The target is a BLUF domain-containing protein from Alphaproteobacteria, and the sequence used here may be one domain of it. BLUF domains are blue-light sensors that hold a flavin.

Target sequence: MPRAGGRGESMHRICYMSRAALSGEVDLDGILTVSRLRNGTDGITGLLLADGTRYLQALEGEADAVRACYARIAQDDRHCDIVTVADEAIAQRQFGTWSMDYRDPGLVSRDDYKAQTSLNVAGVTDMWLRAMFVGFAVLSR

The binder is a small helical protein of 82 residues. Starting sequence: QKPTKKQQKIFKKMLKLAKKFDKKWKKAGLKGKPPKEFLIMILMPMFFMALKNGELDEFLDFLDNDEDEDEFLDDLIDELKQ

The site on the target has two parts. One is mostly helical and largely greasy, with Met127, Trp128, Ala131, Val134, Val138 and Leu139, plus the charged residues Arg110, Lys114 and Arg130. The other is a strand-and-loop patch with Met17, Ser18, Arg19, Arg54, Val83, Val85 and Asp81. The modelling finds no trustworthy placement for the starting binder here. All structures and outcomes below come from computation on modelled interfaces, not from experiments.

Each mutant is compared with the reference, the best design so far. A mutant predicted to bind better becomes the new reference; otherwise the reference stays.

Is the Asn53Ser mutant better, worse, or the same as the reference for binding the target?

Better, by prediction, so it becomes the reference. Position 53 lies near the end of the binder's helix 2. With Asn53 there is no reliable pose to read; Ser53 is modelled hydrogen bonding to the target's Arg19 and Asp81. A small polar side chain plausibly suits this charged pair, though without an earlier pose the comparison is one-sided.

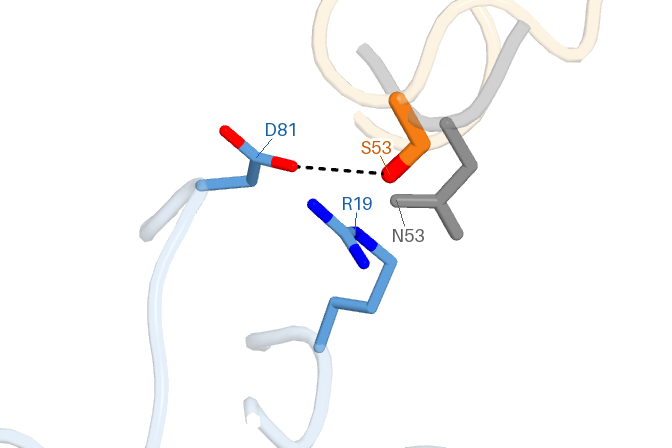
Asn53Ser beside the target's Arg19 and Asp81, with the old side chain gray, the new one orange and target residues blue. Only one of the repeated predictions is pictured each time, with dashes for its possible hydrogen bonds; the text counts only contacts that most of the models share.

Does Phe48Trp affect how the binder binds the target?

It doesn't appear to, in the model, and the reference stays. Phe48, also in helix 2, rests against the target's Val83, and Trp48 does the same. Binder residue Met49 picks up a contact with Arg54. One aromatic replaces another on the same greasy neighbor, which may be why little changes.

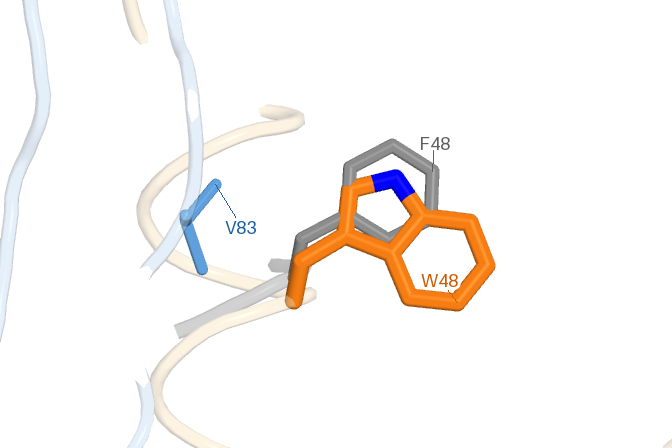
Phe48Trp next to the target's Val83.

Quick sanity check on Lys33Gln: gain, loss, or wash?

A wash, by prediction; the reference is unchanged. Lys33 sits in a binder loop and has no lasting contact with the target, and neither does Gln33. Removing a positive charge here probably matters little because nothing on the target is engaging it.

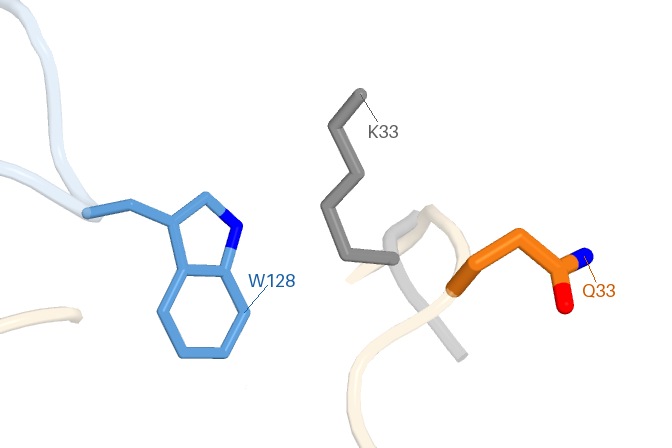
Lys33Gln, with the target's Trp128 as the nearest landmark.

How does Glu79Asp compare with the reference: better, worse, or the same?

Far worse, the model predicts, and the reference stays. In helix 4, Glu79 hydrogen bonds to the target's Ser118, forms a salt bridge with Arg130 and touches Val134. The Asp79 mutant has no dependable pose. Aspartate keeps the charge but is shorter, so lost reach is a reasonable suspicion.

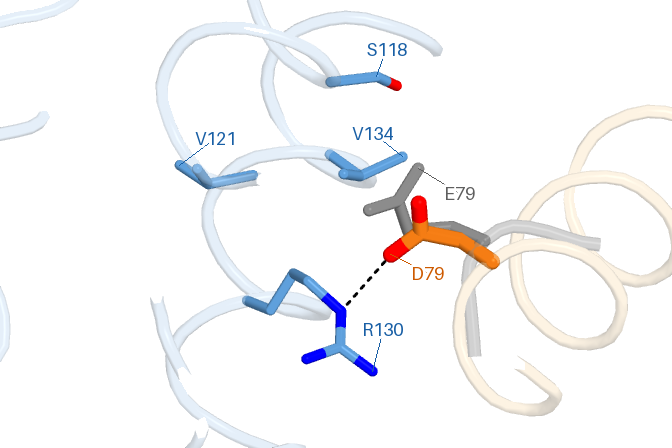
Glu79Asp among the target's Ser118, Val121, Arg130 and Val134.

Does Phe38Trp change binding to the target?

It seems to: predicted binding weakens, and the reference stays. Phe38, in helix 2, lies against the target's Trp128. Trp38 keeps that contact and adds Met127, yet elsewhere Ser53 loses its hydrogen bonds to Arg19 and Asp81, and Lys52 leaves Val83. The bulkier ring may cost more at the strand patch than it earns locally.

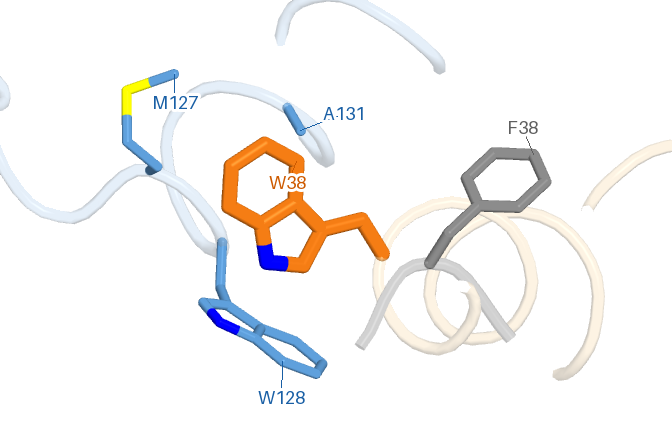
Phe38Trp facing the target's Met127, Trp128 and Ala131.

Met46Phe: gain, loss, or wash?

A gain, by prediction, and the new reference. Met46, in helix 2, touches only Leu139 of the target. Phe46 reaches Met17, Arg54, Phe136 and Leu139. Ser53 gives up its hydrogen bond to Asp81 and Lys52 its contact with Val83, but the larger aromatic side chain likely pays for this by covering more greasy surface.

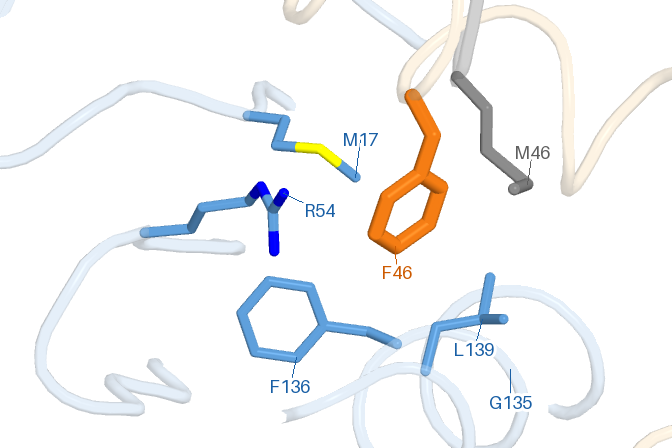
Met46Phe with the target's Met17, Arg54, Gly135, Phe136 and Leu139.

Is the triple mutant Trp25Arg + Ile42Leu + Leu76Arg better, worse, or the same as the reference?

Far worse, by prediction; the reference stays. Trp25 (helix 1) rests on the target's Met127, Ile42 (helix 2) on Ala131, and Leu76 (helix 4) on Ala131 and Val134. The mutant has no reliable pose. Two arginines replacing greasy side chains are plausible culprits, but the three substitutions can't be separated here.

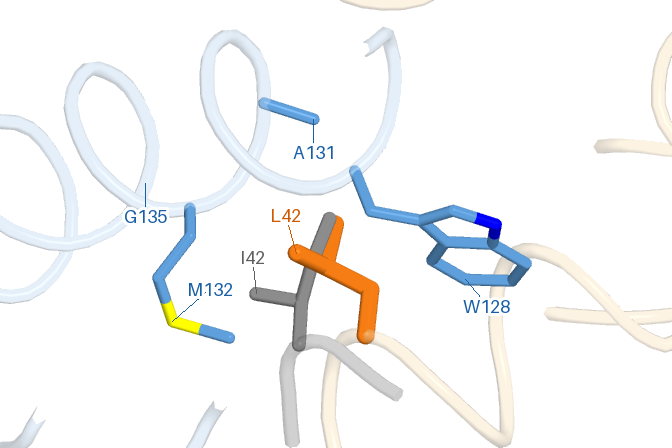
Ile42Leu, one of the three substitutions, near the target's Trp128, Ala131, Met132 and Gly135.

Does Phe72Tyr affect binding to the target?

Not noticeably, according to the model, so the reference stays. Phe72, in helix 4, sits against the target's Val138 and Leu139; Tyr72 keeps both and adds Gly135. Glu79 regains a salt bridge with Arg130, while Leu80 drops Ala131. The aromatic ring is retained, which fits the small effect.

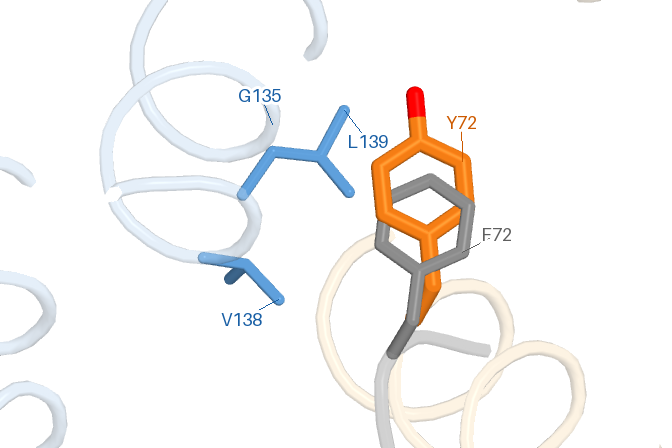
Phe72Tyr against the target's Gly135, Val138 and Leu139.

Leu76Ser, on its own: gain, loss, or wash?

A loss, by prediction, and the reference is kept. Leu76 covers Ala131 and Val134 on the target, whereas Ser76 makes no lasting contact. New salt bridges appear, from Asp68 to Arg110 and from Glu79 to Arg130, but Glu79 loses its hydrogen bond to Ser118. A small polar side chain is probably a poor substitute on this greasy patch.

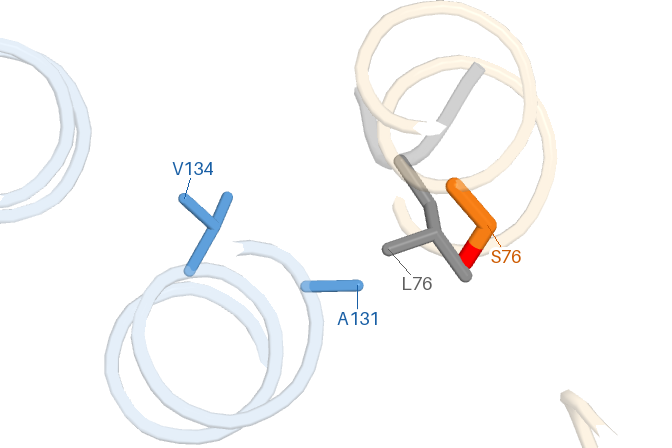
Leu76Ser over the target's Ala131 and Val134.

Is Glu55Pro better, worse, or the same as the reference?

Worse, the model predicts; the reference stays. Glu55, in helix 3, forms a salt bridge with the target's Arg19. Pro55 touches nothing steadily. Ser53 regains a hydrogen bond to Asp81, which doesn't appear to compensate. Losing a negative charge opposite an arginine is the likely reason.

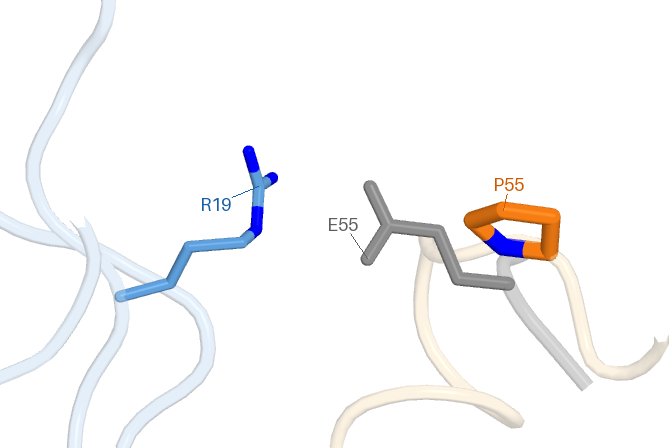
Glu55Pro near the target's Arg19.

Does Glu79Lys alter how the binder binds the target?

It doesn't appear to in the predictions, and the reference stays. In this reference, Glu79 hydrogen bonds to Ser118 and touches Ser118 and Val134. Lys79 keeps Val134, adds Lys114, and hydrogen bonds to Arg130 through its own backbone. Lysine puts like charges together, so its long side chain and the backbone bond may be what offsets that.

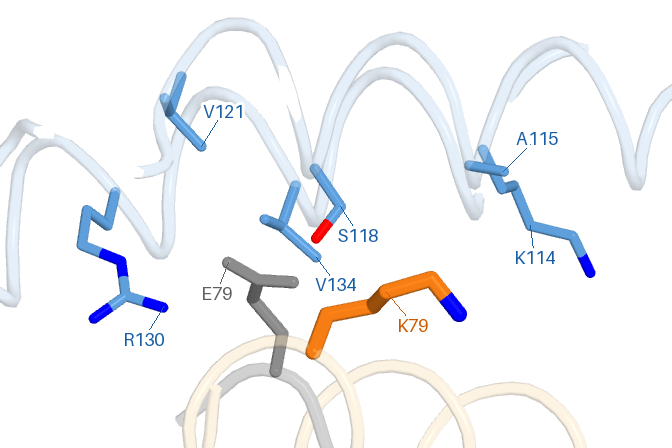
Glu79Lys with the target's Lys114, Ala115, Ser118, Val121, Arg130 and Val134.

Leu43Phe: gain, loss, or wash?

A wash, by prediction; no change of reference. Leu43, in helix 2, only grazes the target's Leu139, while Phe43 makes fuller contact. Met41 gains Met132 and Ile42 gains Gly135, but Ser53 loses Arg19 and Leu80 loses Ala131. The extra greasy contact seems to be balanced by losses elsewhere.

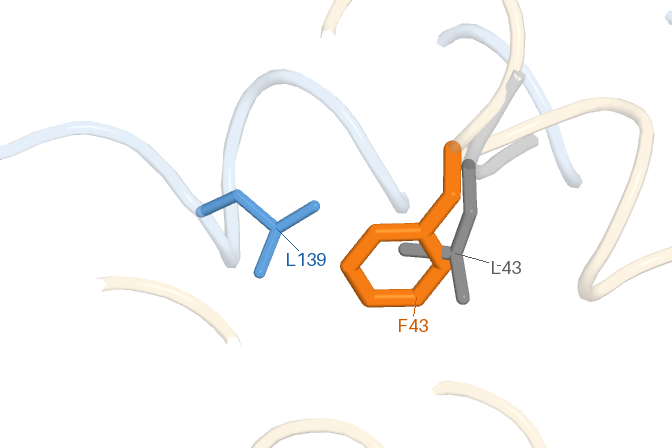
Leu43Phe beside the target's Leu139.

How does Pro45Ile compare with the reference: better, worse, or the same?

Far worse, by prediction, so the reference stays. Pro45, in helix 2, lies against Met17 and Val85 of the target. Ile45 is greasy too, yet the mutant has no trustworthy pose, and so no contacts to explain the drop. Greasiness alone evidently isn't enough for the model here.

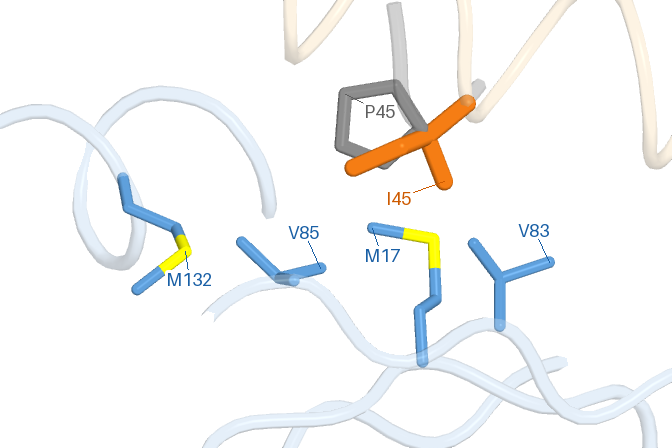
Pro45Ile among the target's Met17, Val83, Val85 and Met132.

Does Gln1Lys affect binding to the target?

It seems to: predicted binding improves, and this mutant is the new reference. Yet residue 1, in the loop at the start of the binder, has no steady target contact before or after. Farther off, Phe46 gains Met132, Met49 trades Arg54 for Asp81, Lys52 gains Val83, Pro45 leaves Met17 and Leu80 leaves Ala131. The contacts don't explain how a change at residue 1 would help.

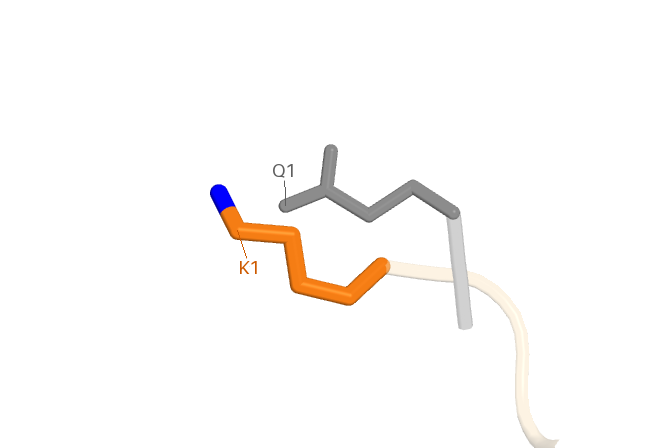
Gln1Lys, with the old binder laid onto the new pose and no target residue close enough to draw.

Met49Phe: gain, loss, or wash?

A gain, by prediction, and the new reference. Met49, in helix 2, touches the target's Met17, Ser18, Arg19 and Asp81. Phe49 keeps the first three and swaps Asp81 for Arg54 and Val83. Phe48 lets go of Val83, Ser53 moves from Arg19 to Asp81, and Met41 gains a backbone hydrogen bond to Trp128. A broad aromatic ring probably suits this mix of arginine and greasy side chains.

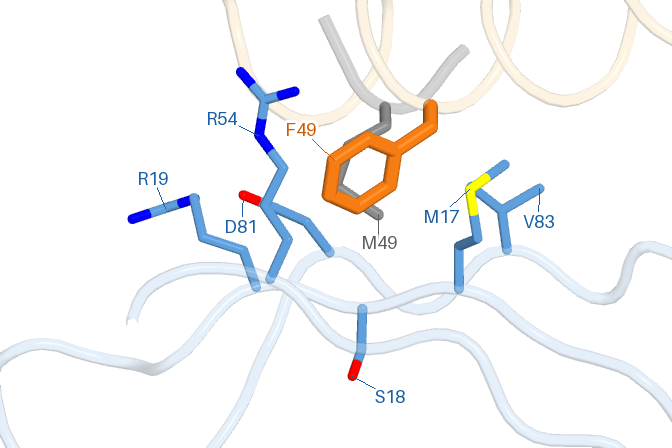
Met49Phe on the target's Met17, Ser18, Arg19, Arg54, Asp81 and Val83.

Is Pro45Gly better, worse, or the same as the reference?

Far worse, the model predicts; the reference stays. Pro45 now rests on the target's Val85 and Met132, while Gly45 only brushes Met17 and Val85. Phe38 loses Ala131, Ile42 loses Trp128, and Met41 loses its backbone hydrogen bond to Trp128. Glycine has no side chain to fill the space, a likely part of the problem.

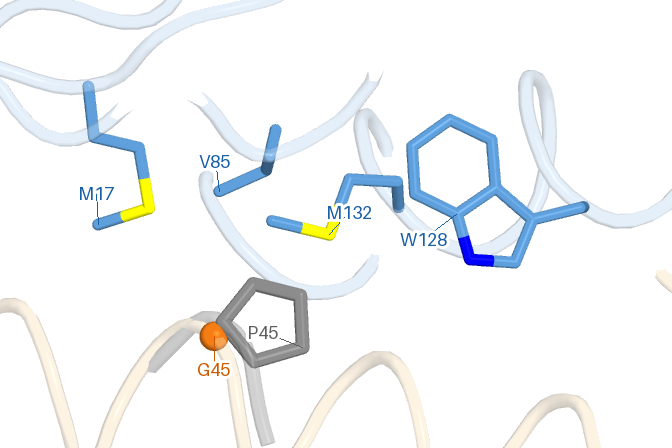
Pro45Gly near the target's Met17, Val85, Trp128 and Met132.

Does the triple mutant Ile42Val + Asp70Asn + Leu76Ile change binding to the target?

It seems to: predicted binding improves, and all three substitutions enter the reference. Val42 keeps Ala131 but gives up Trp128 and Met132. Ile76 only lightly meets Ala131, and residue 70, in helix 4, contacts nothing before or after. Phe46 gains Gly135. Local contacts mostly shrink, so they don't explain the gain, and no single substitution can be credited.

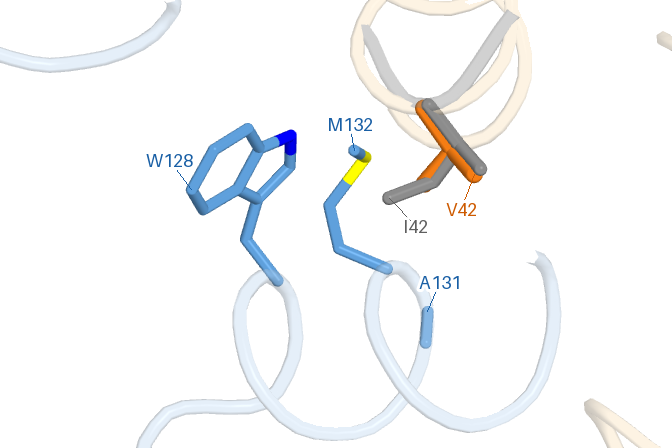
Ile42Val, one of the three substitutions, by the target's Trp128, Ala131 and Met132.

Glu79Leu: gain, loss, or wash?

A large loss, by prediction; the reference stays. Glu79 now has a hydrogen bond to Ser118, a salt bridge with Arg130 and a backbone hydrogen bond to Arg130. Leu79 merely rests on Arg130 and Ala131. The pose shifts, Glu71 loses its salt bridge with Arg110, and Phe72 leaves Leu139. A greasy side chain probably can't replace the polar contacts.

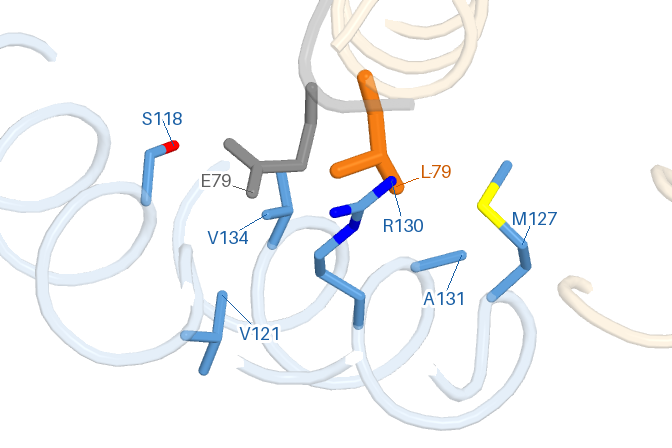
Glu79Leu with the target's Ser118, Val121, Met127, Arg130, Ala131 and Val134.

The best design overall carries Gln1Lys + Ile42Val + Met46Phe + Met49Phe + Asn53Ser + Asp70Asn + Leu76Ile. It is predicted to be far better than the start, with a confident modelled interface. Final sequence: KKPTKKQQKIFKKMLKLAKKFDKKWKKAGLKGKPPKEFLIMVLMPFFFFALKSGELDEFLDFLDNDEDENEFLDDIIDELKQ

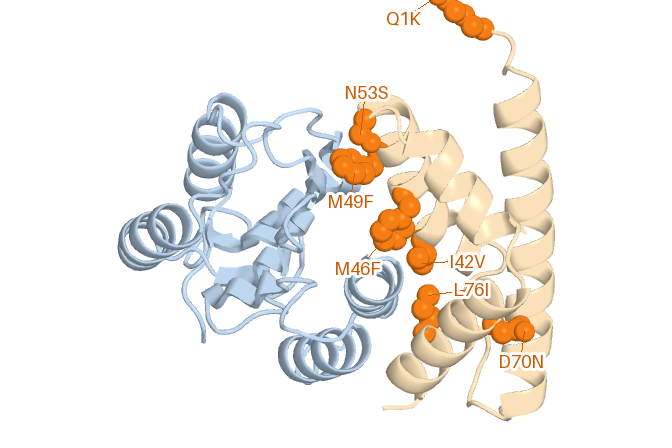
The whole final complex, with the target pale blue, the binder pale orange and the side chains that differ from the start as orange spheres.

So what does this target want from a binder? Along helix 2, the predictions favor phenylalanine at 46 and 49, where it spans greasy residues and, at 49, Arg19 and Arg54. Phenylalanine also looks preferable to tryptophan at 38, while 48 accepts either. Position 45 should stay proline, since both isoleucine and glycine are predicted to do badly. Serine at 53 is favored over asparagine, although its partners shift between Arg19 and Asp81.

In helix 4, position 79 needs a long polar side chain: glutamate serves Ser118 and Arg130, lysine is tolerated, and aspartate and leucine are predicted to fail. Position 72 wants an aromatic ring. Position 76 should stay greasy, as serine is predicted to weaken binding; isoleucine appears only in a favorable combination and arginine only in a poor one. Valine at 42 carries the same doubt. Glu71 and Asp75 form modelled salt bridges with the target's basic residues and look worth keeping, though neither is tested here. In helix 3, keep Glu55 facing Arg19.

Avoid trimming side chains that reach the target, and avoid placing small polar ones on its greasy helix. Treat the benefit of Gln1Lys with caution, because no contact accounts for it.